The target is a chitin-binding type-2 domain-containing protein from Thermomonosporaceae.

Target sequence: MHTTLSKLTATAAAAVALTSLYPAAAHAGQAVRSFVYKGQTCEDHSYDRTASYHCWAGPPDAQMYQTQARCSDGSYKHGNYEWYTSKYFSLVSCPPGTSVTWSRPEPQYD

Starting minibinder sequence: MTIKEAYRRHDSMTRDELLAALAGSTSPAAIKYRRHLEGLPATIDGEKARSILQRRPEVTGEEINEVVALLQ

Predicted structure:
Amino acid sequence: MHTTLSKLTATAAAAVALTSLYPAAAHAGQAVRSFVYKGQTCEDHSYDRTASYHCWAGPPDAQMYQTQARCSDGSYKHGNYEWYTSKYFSLVSCPPGTSVTWSRPEPQYD
Amino acid sequence: MTIKEAYRRHDSMTRDELLAALAGSTSPAAIKYRRHLEGLPATIDGEKARSILQRRPEVTGEEINEVVALLQ
């Protein structure tokens, strides 16, 4: 009856909450650091005017990815290609005086 | 040759091999890339070389892609 320990509240409702491990943000900030996009598992390493991603898993028909970004002047920029097996990042910078308005790591399908 | 195949080739070569492969190019990106490569250890592999160079503010990913695509 000191079932308190077993009830670390994780119990029954947690089964549904376990399926809601979908929102890892509810359990750890680690989900905020990584994300899934088009079958890739990636981390956002963007800074200043640079969009930067490290993806270490990708869809079965891609071995590389490329960071692409839109800049505040309306331009699109394409970064280096990078291997999912590499410890290095794919990154691209917007011109001085502009900022990154959005970016994504895009799989390079075979 | 696909960009993937060109990257694989680039990444497996040493600095000296890359300098030799790009020596005939008149592309401004290739000339600039060779100048940067000359500042790296002669035996560094291409993957590490481009990872160092791509962090320099004057080198862009688009330039790296252009240079890598010149490798046949």

All structures and binding changes described here come from computational prediction of each variant's interface, and none has been measured.

The first mutant combines the binder edits D11L, R50N, Q54H and G61T, and is predicted to be a large loss for binding. In the parent, Asp11 hydrogen-bonds to target Trp83 and Arg50 forms a salt bridge with target Glu82. Gln54 hydrogen-bonds to target Asn80 and the Phe89 backbone, while Gly61 only grazes the target. The mutant cannot be placed reliably. Lost polar pairings are a plausible cause, but no single edit can be blamed.

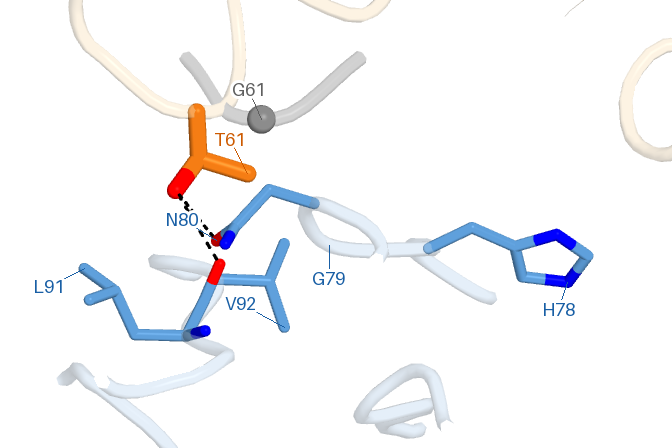
G61T beside target His78, Gly79, Asn80 and Leu91, with the old side chain in gray, the new one in orange and target residues in blue. These views use one predicted model apiece and draw its polar contacts as dashes; the text counts only contacts that most of the models share.

If R8F, K48V, E62Q and N65F are tested together, the mutant should come out far behind the parent. The parent's Arg8 rests against target Trp83, and its Lys48 brushes target Tyr88. On helix 5, Glu62 and Asn65 hydrogen-bond to the backbone of target His78 and Gly79, respectively. Phenylalanine cannot reproduce the Asn65 bond, but the modeled complex is too uncertain to show which edit matters.

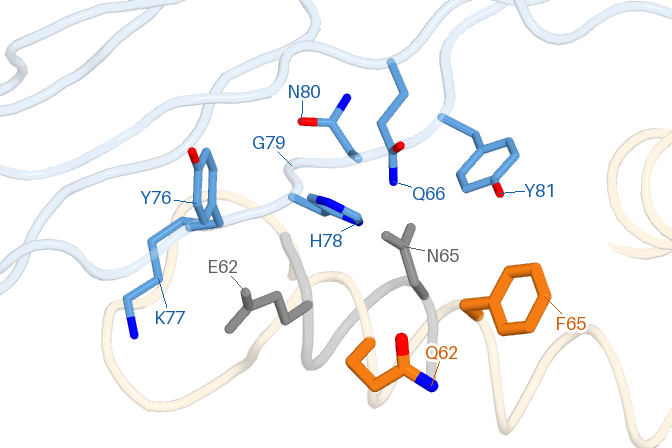
N65F and E62Q near target His78, Gly79, Asn80 and Tyr81.

Modeling suggests that, with R8K, S51A, Q54K and E62H, the binder loses much of its affinity. These edits alter contacts in helices 1, 4 and 5 at once, including that of binder Ser51 with target Tyr88. Again, no dependable arrangement emerges, and the starting design remains the parent.

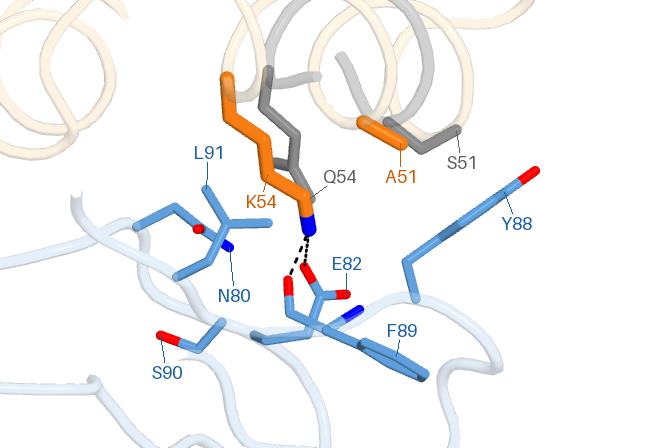
Q54K and S51A near target Asn80, Tyr88, Phe89 and Leu91.

The D45K edit is predicted to help binding greatly, and this mutant becomes the parent. Neither aspartate nor lysine at this binder loop position makes a lasting contact with the target, so contacts do not explain the gain. The charge reversal might ease longer-range repulsion, since nearby binder Glu47 lies close to target Glu82, but that is conjecture.

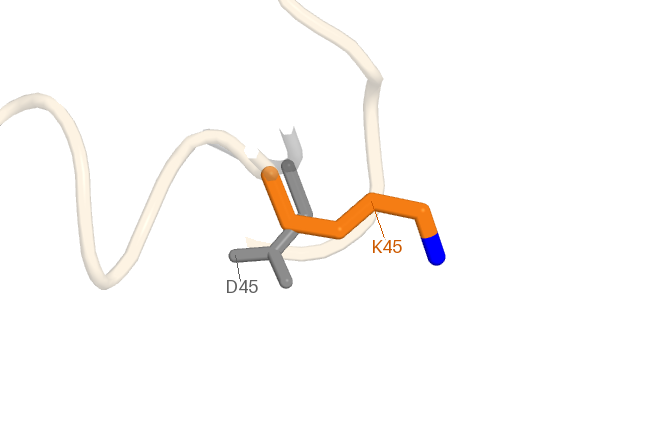
D45K, with no target residue close enough to be drawn.

According to the prediction, I3R makes the binder much worse at holding the target. Ile3, in helix 1, lies against target Tyr81. Arginine keeps that contact and adds a hydrogen bond to the same residue, while binder Tyr7 gains contact with target Trp83 and binder Gln54 with target Asn80. However, Tyr7 loses its hydrogen bond to the Tyr81 backbone. These exchanges do not readily account for so large a decline.

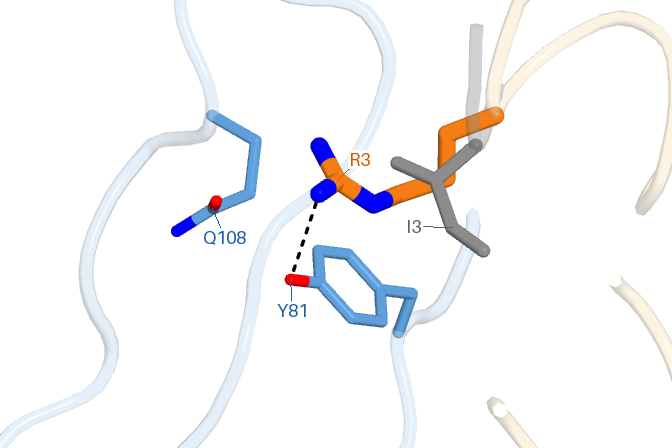
I3R beside target Tyr81 and Gln108.

In the model, R8L is a loss for binding. Leucine sits against target Trp83 as arginine does, and binder Tyr7 also reaches that ring, so no missing contact explains the result. One possibility is that the long, positively charged arginine suits the indole better than a short, branched hydrocarbon does.

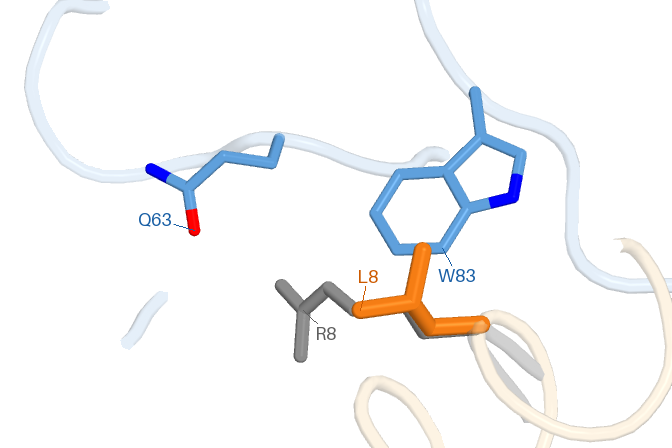
R8L beside target Gln63 and Trp83.

Tested as a pair, I3R and A20K should fall well behind the parent. Binder position 20, in helix 2, stays clear of the target as either residue. The contacts shift just as they do with I3R alone, including the loss of the bond from binder Tyr7 to the target Tyr81 backbone. Lys20 offers no evident rescue.

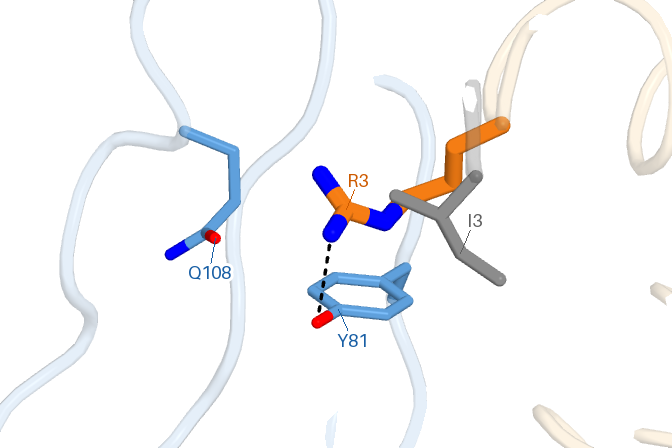
I3R in the double mutant, beside target Tyr81 and Gln108.

Modeling indicates that, upon Q54Y, the binder loses affinity. Gln54, in helix 4, hydrogen-bonds to target Asn80 and the Phe89 backbone and leans on target Leu91. Tyrosine retains only the Leu91 contact. This suggests that the site values an amide's hydrogen bonds above added aromatic surface.

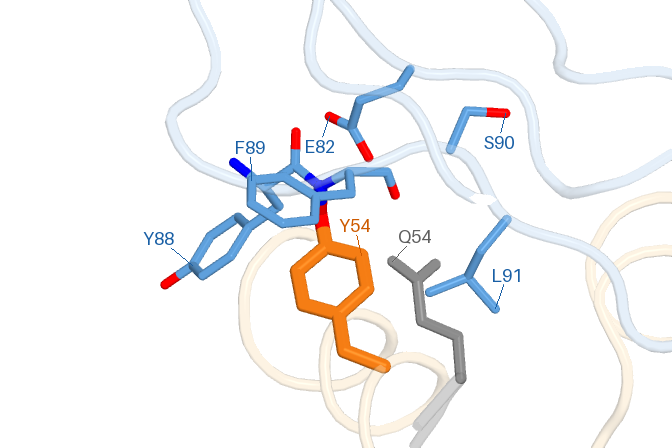
Q54Y near target Tyr88, Phe89 and Leu91, with the old binder laid onto the new pose.

The combination of I3R, K4A, A20K and Q54N is predicted to help binding, and all four edits are carried forward. Lys4 in the parent forms a salt bridge with target Asp110 and touches target Gln63, Met64 and Trp83. Ala4 keeps only the Trp83 contact, but the backbones of binder residues 3 and 4 now both hydrogen-bond to Asp110. Arg3 lies against target Tyr81, and Lys20 remains away from the interface. Asn54 keeps a hydrogen bond to target Asn80 and nestles against it, giving up Phe89 and Leu91.

Elsewhere, binder Tyr7 gains contact with Trp83, while Tyr7 and Asn65 lose their bonds to the target backbone. Because I3R and A20K fare poorly as a pair, K4A, Q54N or both evidently change the balance. A smaller residue 4 may let Asp110 approach the free backbone NH groups at the start of helix 1, a favorable site for a carboxylate.

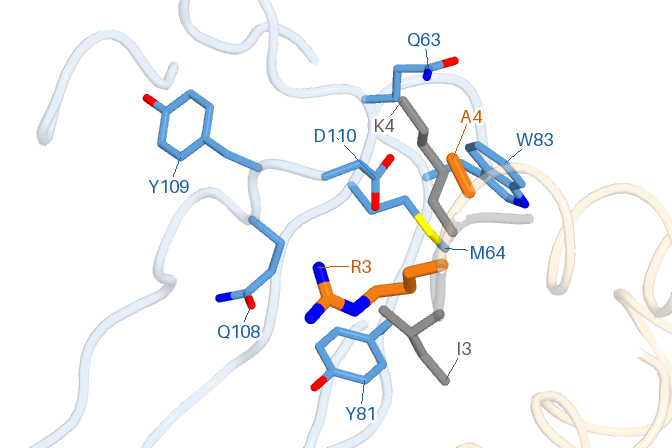
K4A and I3R among target Gln63, Met64, Tyr81, Trp83 and Asp110.

By the prediction, D11W leaves the binder far less able to hold the target. Asp11 hydrogen-bonds to target Trp83, presumably accepting from the indole NH. Tryptophan is much bulkier and has no comparable acceptor. The mutant has no trustworthy placement, so its new contacts cannot be described.

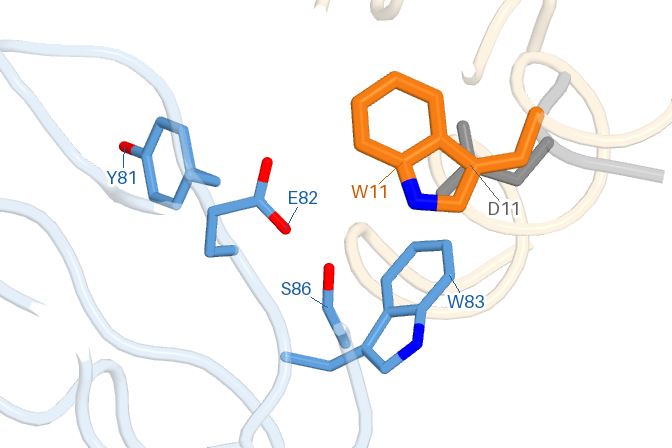
D11W near target Tyr81, Glu82, Trp83 and Ser86.

The D11R edit registers as a large predicted loss for binding. Arginine lies against target Trp83 without the hydrogen bond, and new bonds from binder Asn65 to the backbone of target Gly79 and Tyr81 do not compensate. Leucine, tryptophan and arginine all lack aspartate's accepting oxygens, which points to a need for a compact acceptor here.

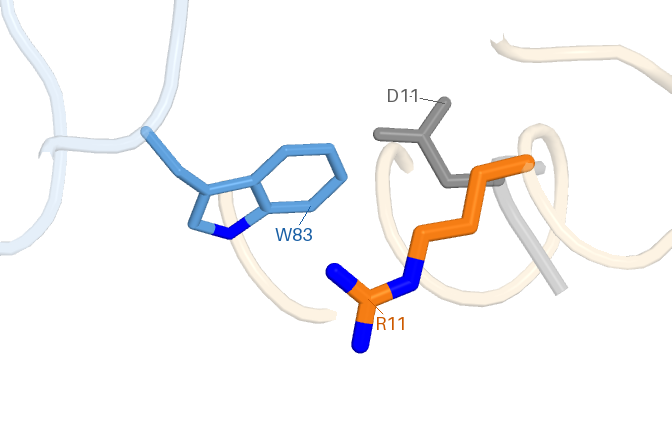
D11R beside target Trp83.

If A4T and A29V are tested together, the mutant should come out ahead of the parent, and it takes the parent's place. Thr4 preserves alanine's contact with target Trp83 and its backbone bond to target Asp110. It adds a side-chain hydrogen bond to Asp110 and contact with target Gln63, and binder Thr2 now bonds to Asp110 as well. Position 29, in binder helix 3, has no persistent target contact before or after. The hydroxyls gathered around the carboxylate offer a likely explanation, although A4T is not tested alone.

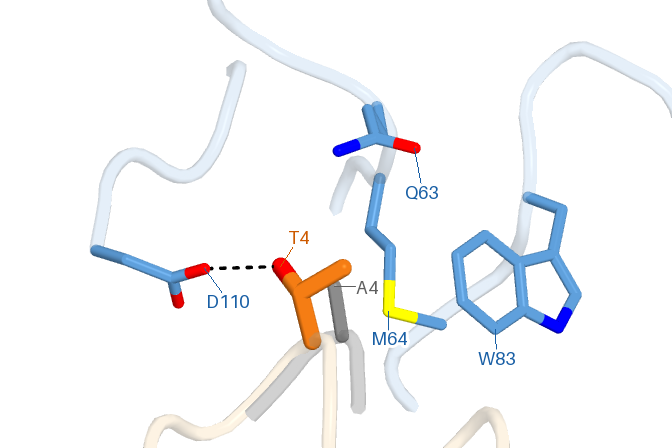
A4T among target Gln63, Met64, Trp83 and Asp110.

Modeling suggests that, upon N54D, the binder's affinity drops sharply. Asn54 touches and hydrogen-bonds to target Asn80, whereas aspartate holds no stable contact with the target. The bond from binder Thr2 to target Asp110 also disappears. Since the two side chains are nearly the same size, the likely cause is the loss of the amide donor, the added negative charge, or both.

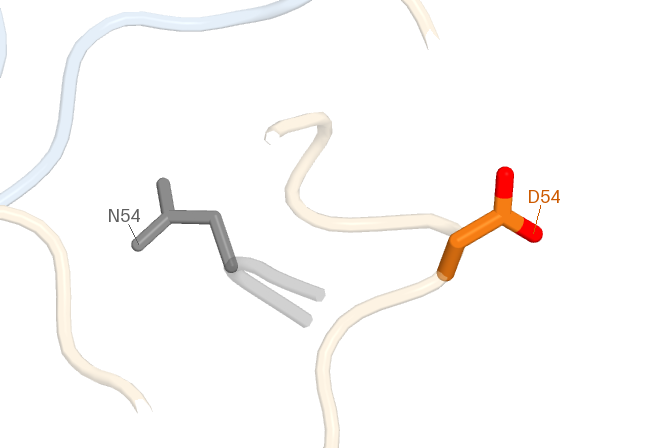
N54D, with the old binder laid onto the new pose and no target residue close enough to be drawn.

Together, R3G and E62L are predicted to hurt binding severely. In this parent, Arg3 touches and hydrogen-bonds to target Tyr81 and bonds through its backbone to target Asp110, while Glu62 rests on target His78. Neither replacement stays in contact. Binder Thr2 also releases Asp110, and Thr4 loses its backbone bond to it. Glycine may loosen the start of helix 1, though its effect cannot be separated from that of Leu62.

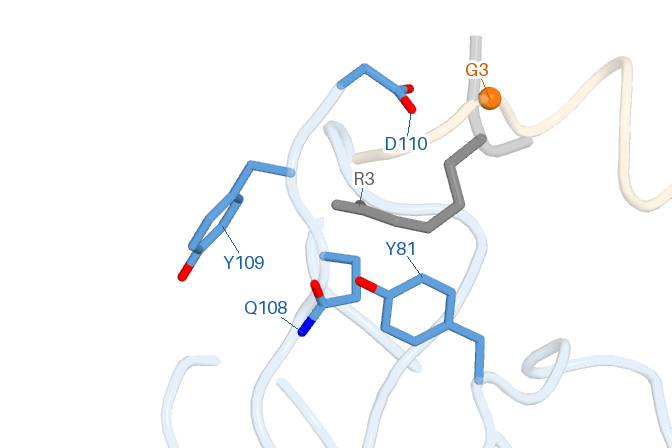
R3G near target Tyr81, Gln108, Tyr109 and Asp110.

According to the prediction, T4E, K45D, S51G and N54R make the binder much poorer at holding the target. Glu4 still touches target Gln63 and Trp83 and adds Met64, but it replaces hydrogen bonds to Asp110 with a nearby like charge. Binder Thr2 loses Asp110 too, and binder Arg8 loses a hydrogen bond to Gln63. Gly51 hardly reaches target Tyr88. Arg54 still touches target Asn80 and now also Leu91, but its hydrogen bond moves from the former to the latter's backbone. K45D undoes the earlier favorable charge reversal. Several of these changes could contribute, and none is isolated.

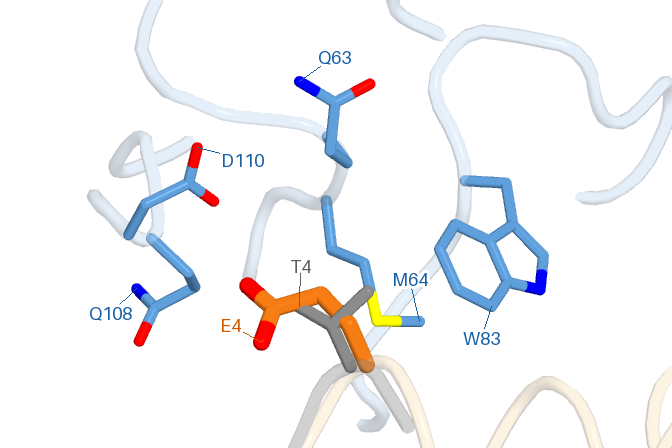
T4E among target Gln63, Met64, Trp83 and Asp110.

The set R3Y, R8M, N54E and E62L is a large loss for binding in the model. It removes both binder arginines that hydrogen-bond to target Tyr81 and Gln63, and replaces the partners of target Asn80 and His78. Glu54 echoes the unfavorable acid of N54D, but the complex is too uncertain to apportion the loss.

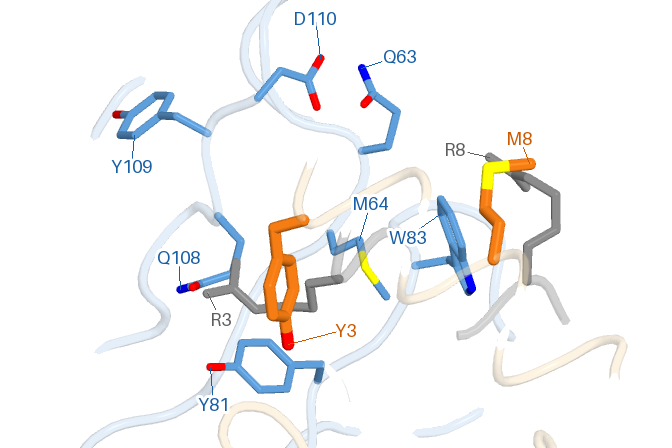
R3Y and R8M near target Gln63, Tyr81, Trp83 and Asp110.

The best design overall is the mutant obtained with A4T and A29V. Relative to the start it carries I3R, K4T, A20K, A29V, D45K and Q54N, and it is predicted to bind far better, with a confidently modeled interface.

Final sequence: MTRTEAYRRHDSMTRDELLKALAGSTSPVAIKYRRHLEGLPATIKGEKARSILNRRPEVTGEEINEVVALLQ

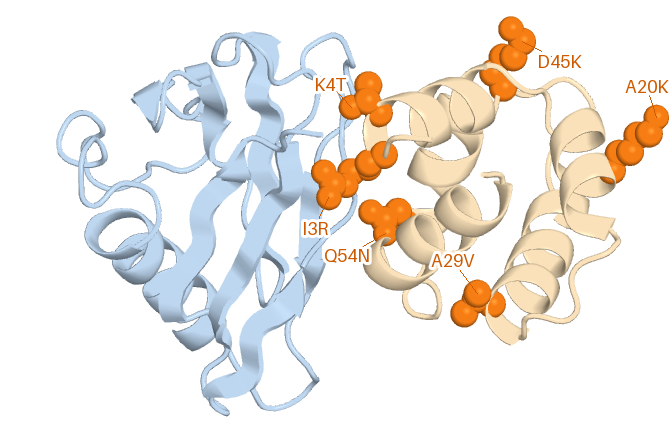
The final complex, with the target in pale blue, the binder in pale orange and side chains that differ from the start as orange spheres.

The predictions favor a binder whose first helix meets target Asp110 with backbone and hydroxyl hydrogen bonds, as Thr2, Arg3 and Thr4 do together. The same helix covers target Tyr81 and Trp83 through Arg3, Tyr7 and Arg8, with Asp11 supplying a hydrogen bond to Trp83. Arginine is preferred to leucine at binder position 8, but at position 3 it is favored only in combination with other edits.

On helix 4, the predictions favor a neutral amide at position 54, facing target Asn80. Binder Arg50 pairs with target Glu82, and binder Glu47, Lys48 and Ser51 lie against target Tyr88. On helix 5, Glu62 and Asn65 touch target His78 and Tyr81. None of these supporting positions is tested singly. Away from the interface, lysine is strongly preferred to aspartate at binder position 45.

The computed results argue against bulky or positive replacements for binder Asp11, and against aspartate or tyrosine at position 54. With less certainty, they also discourage glycine at position 3 and an acid at position 4, beside target Asp110.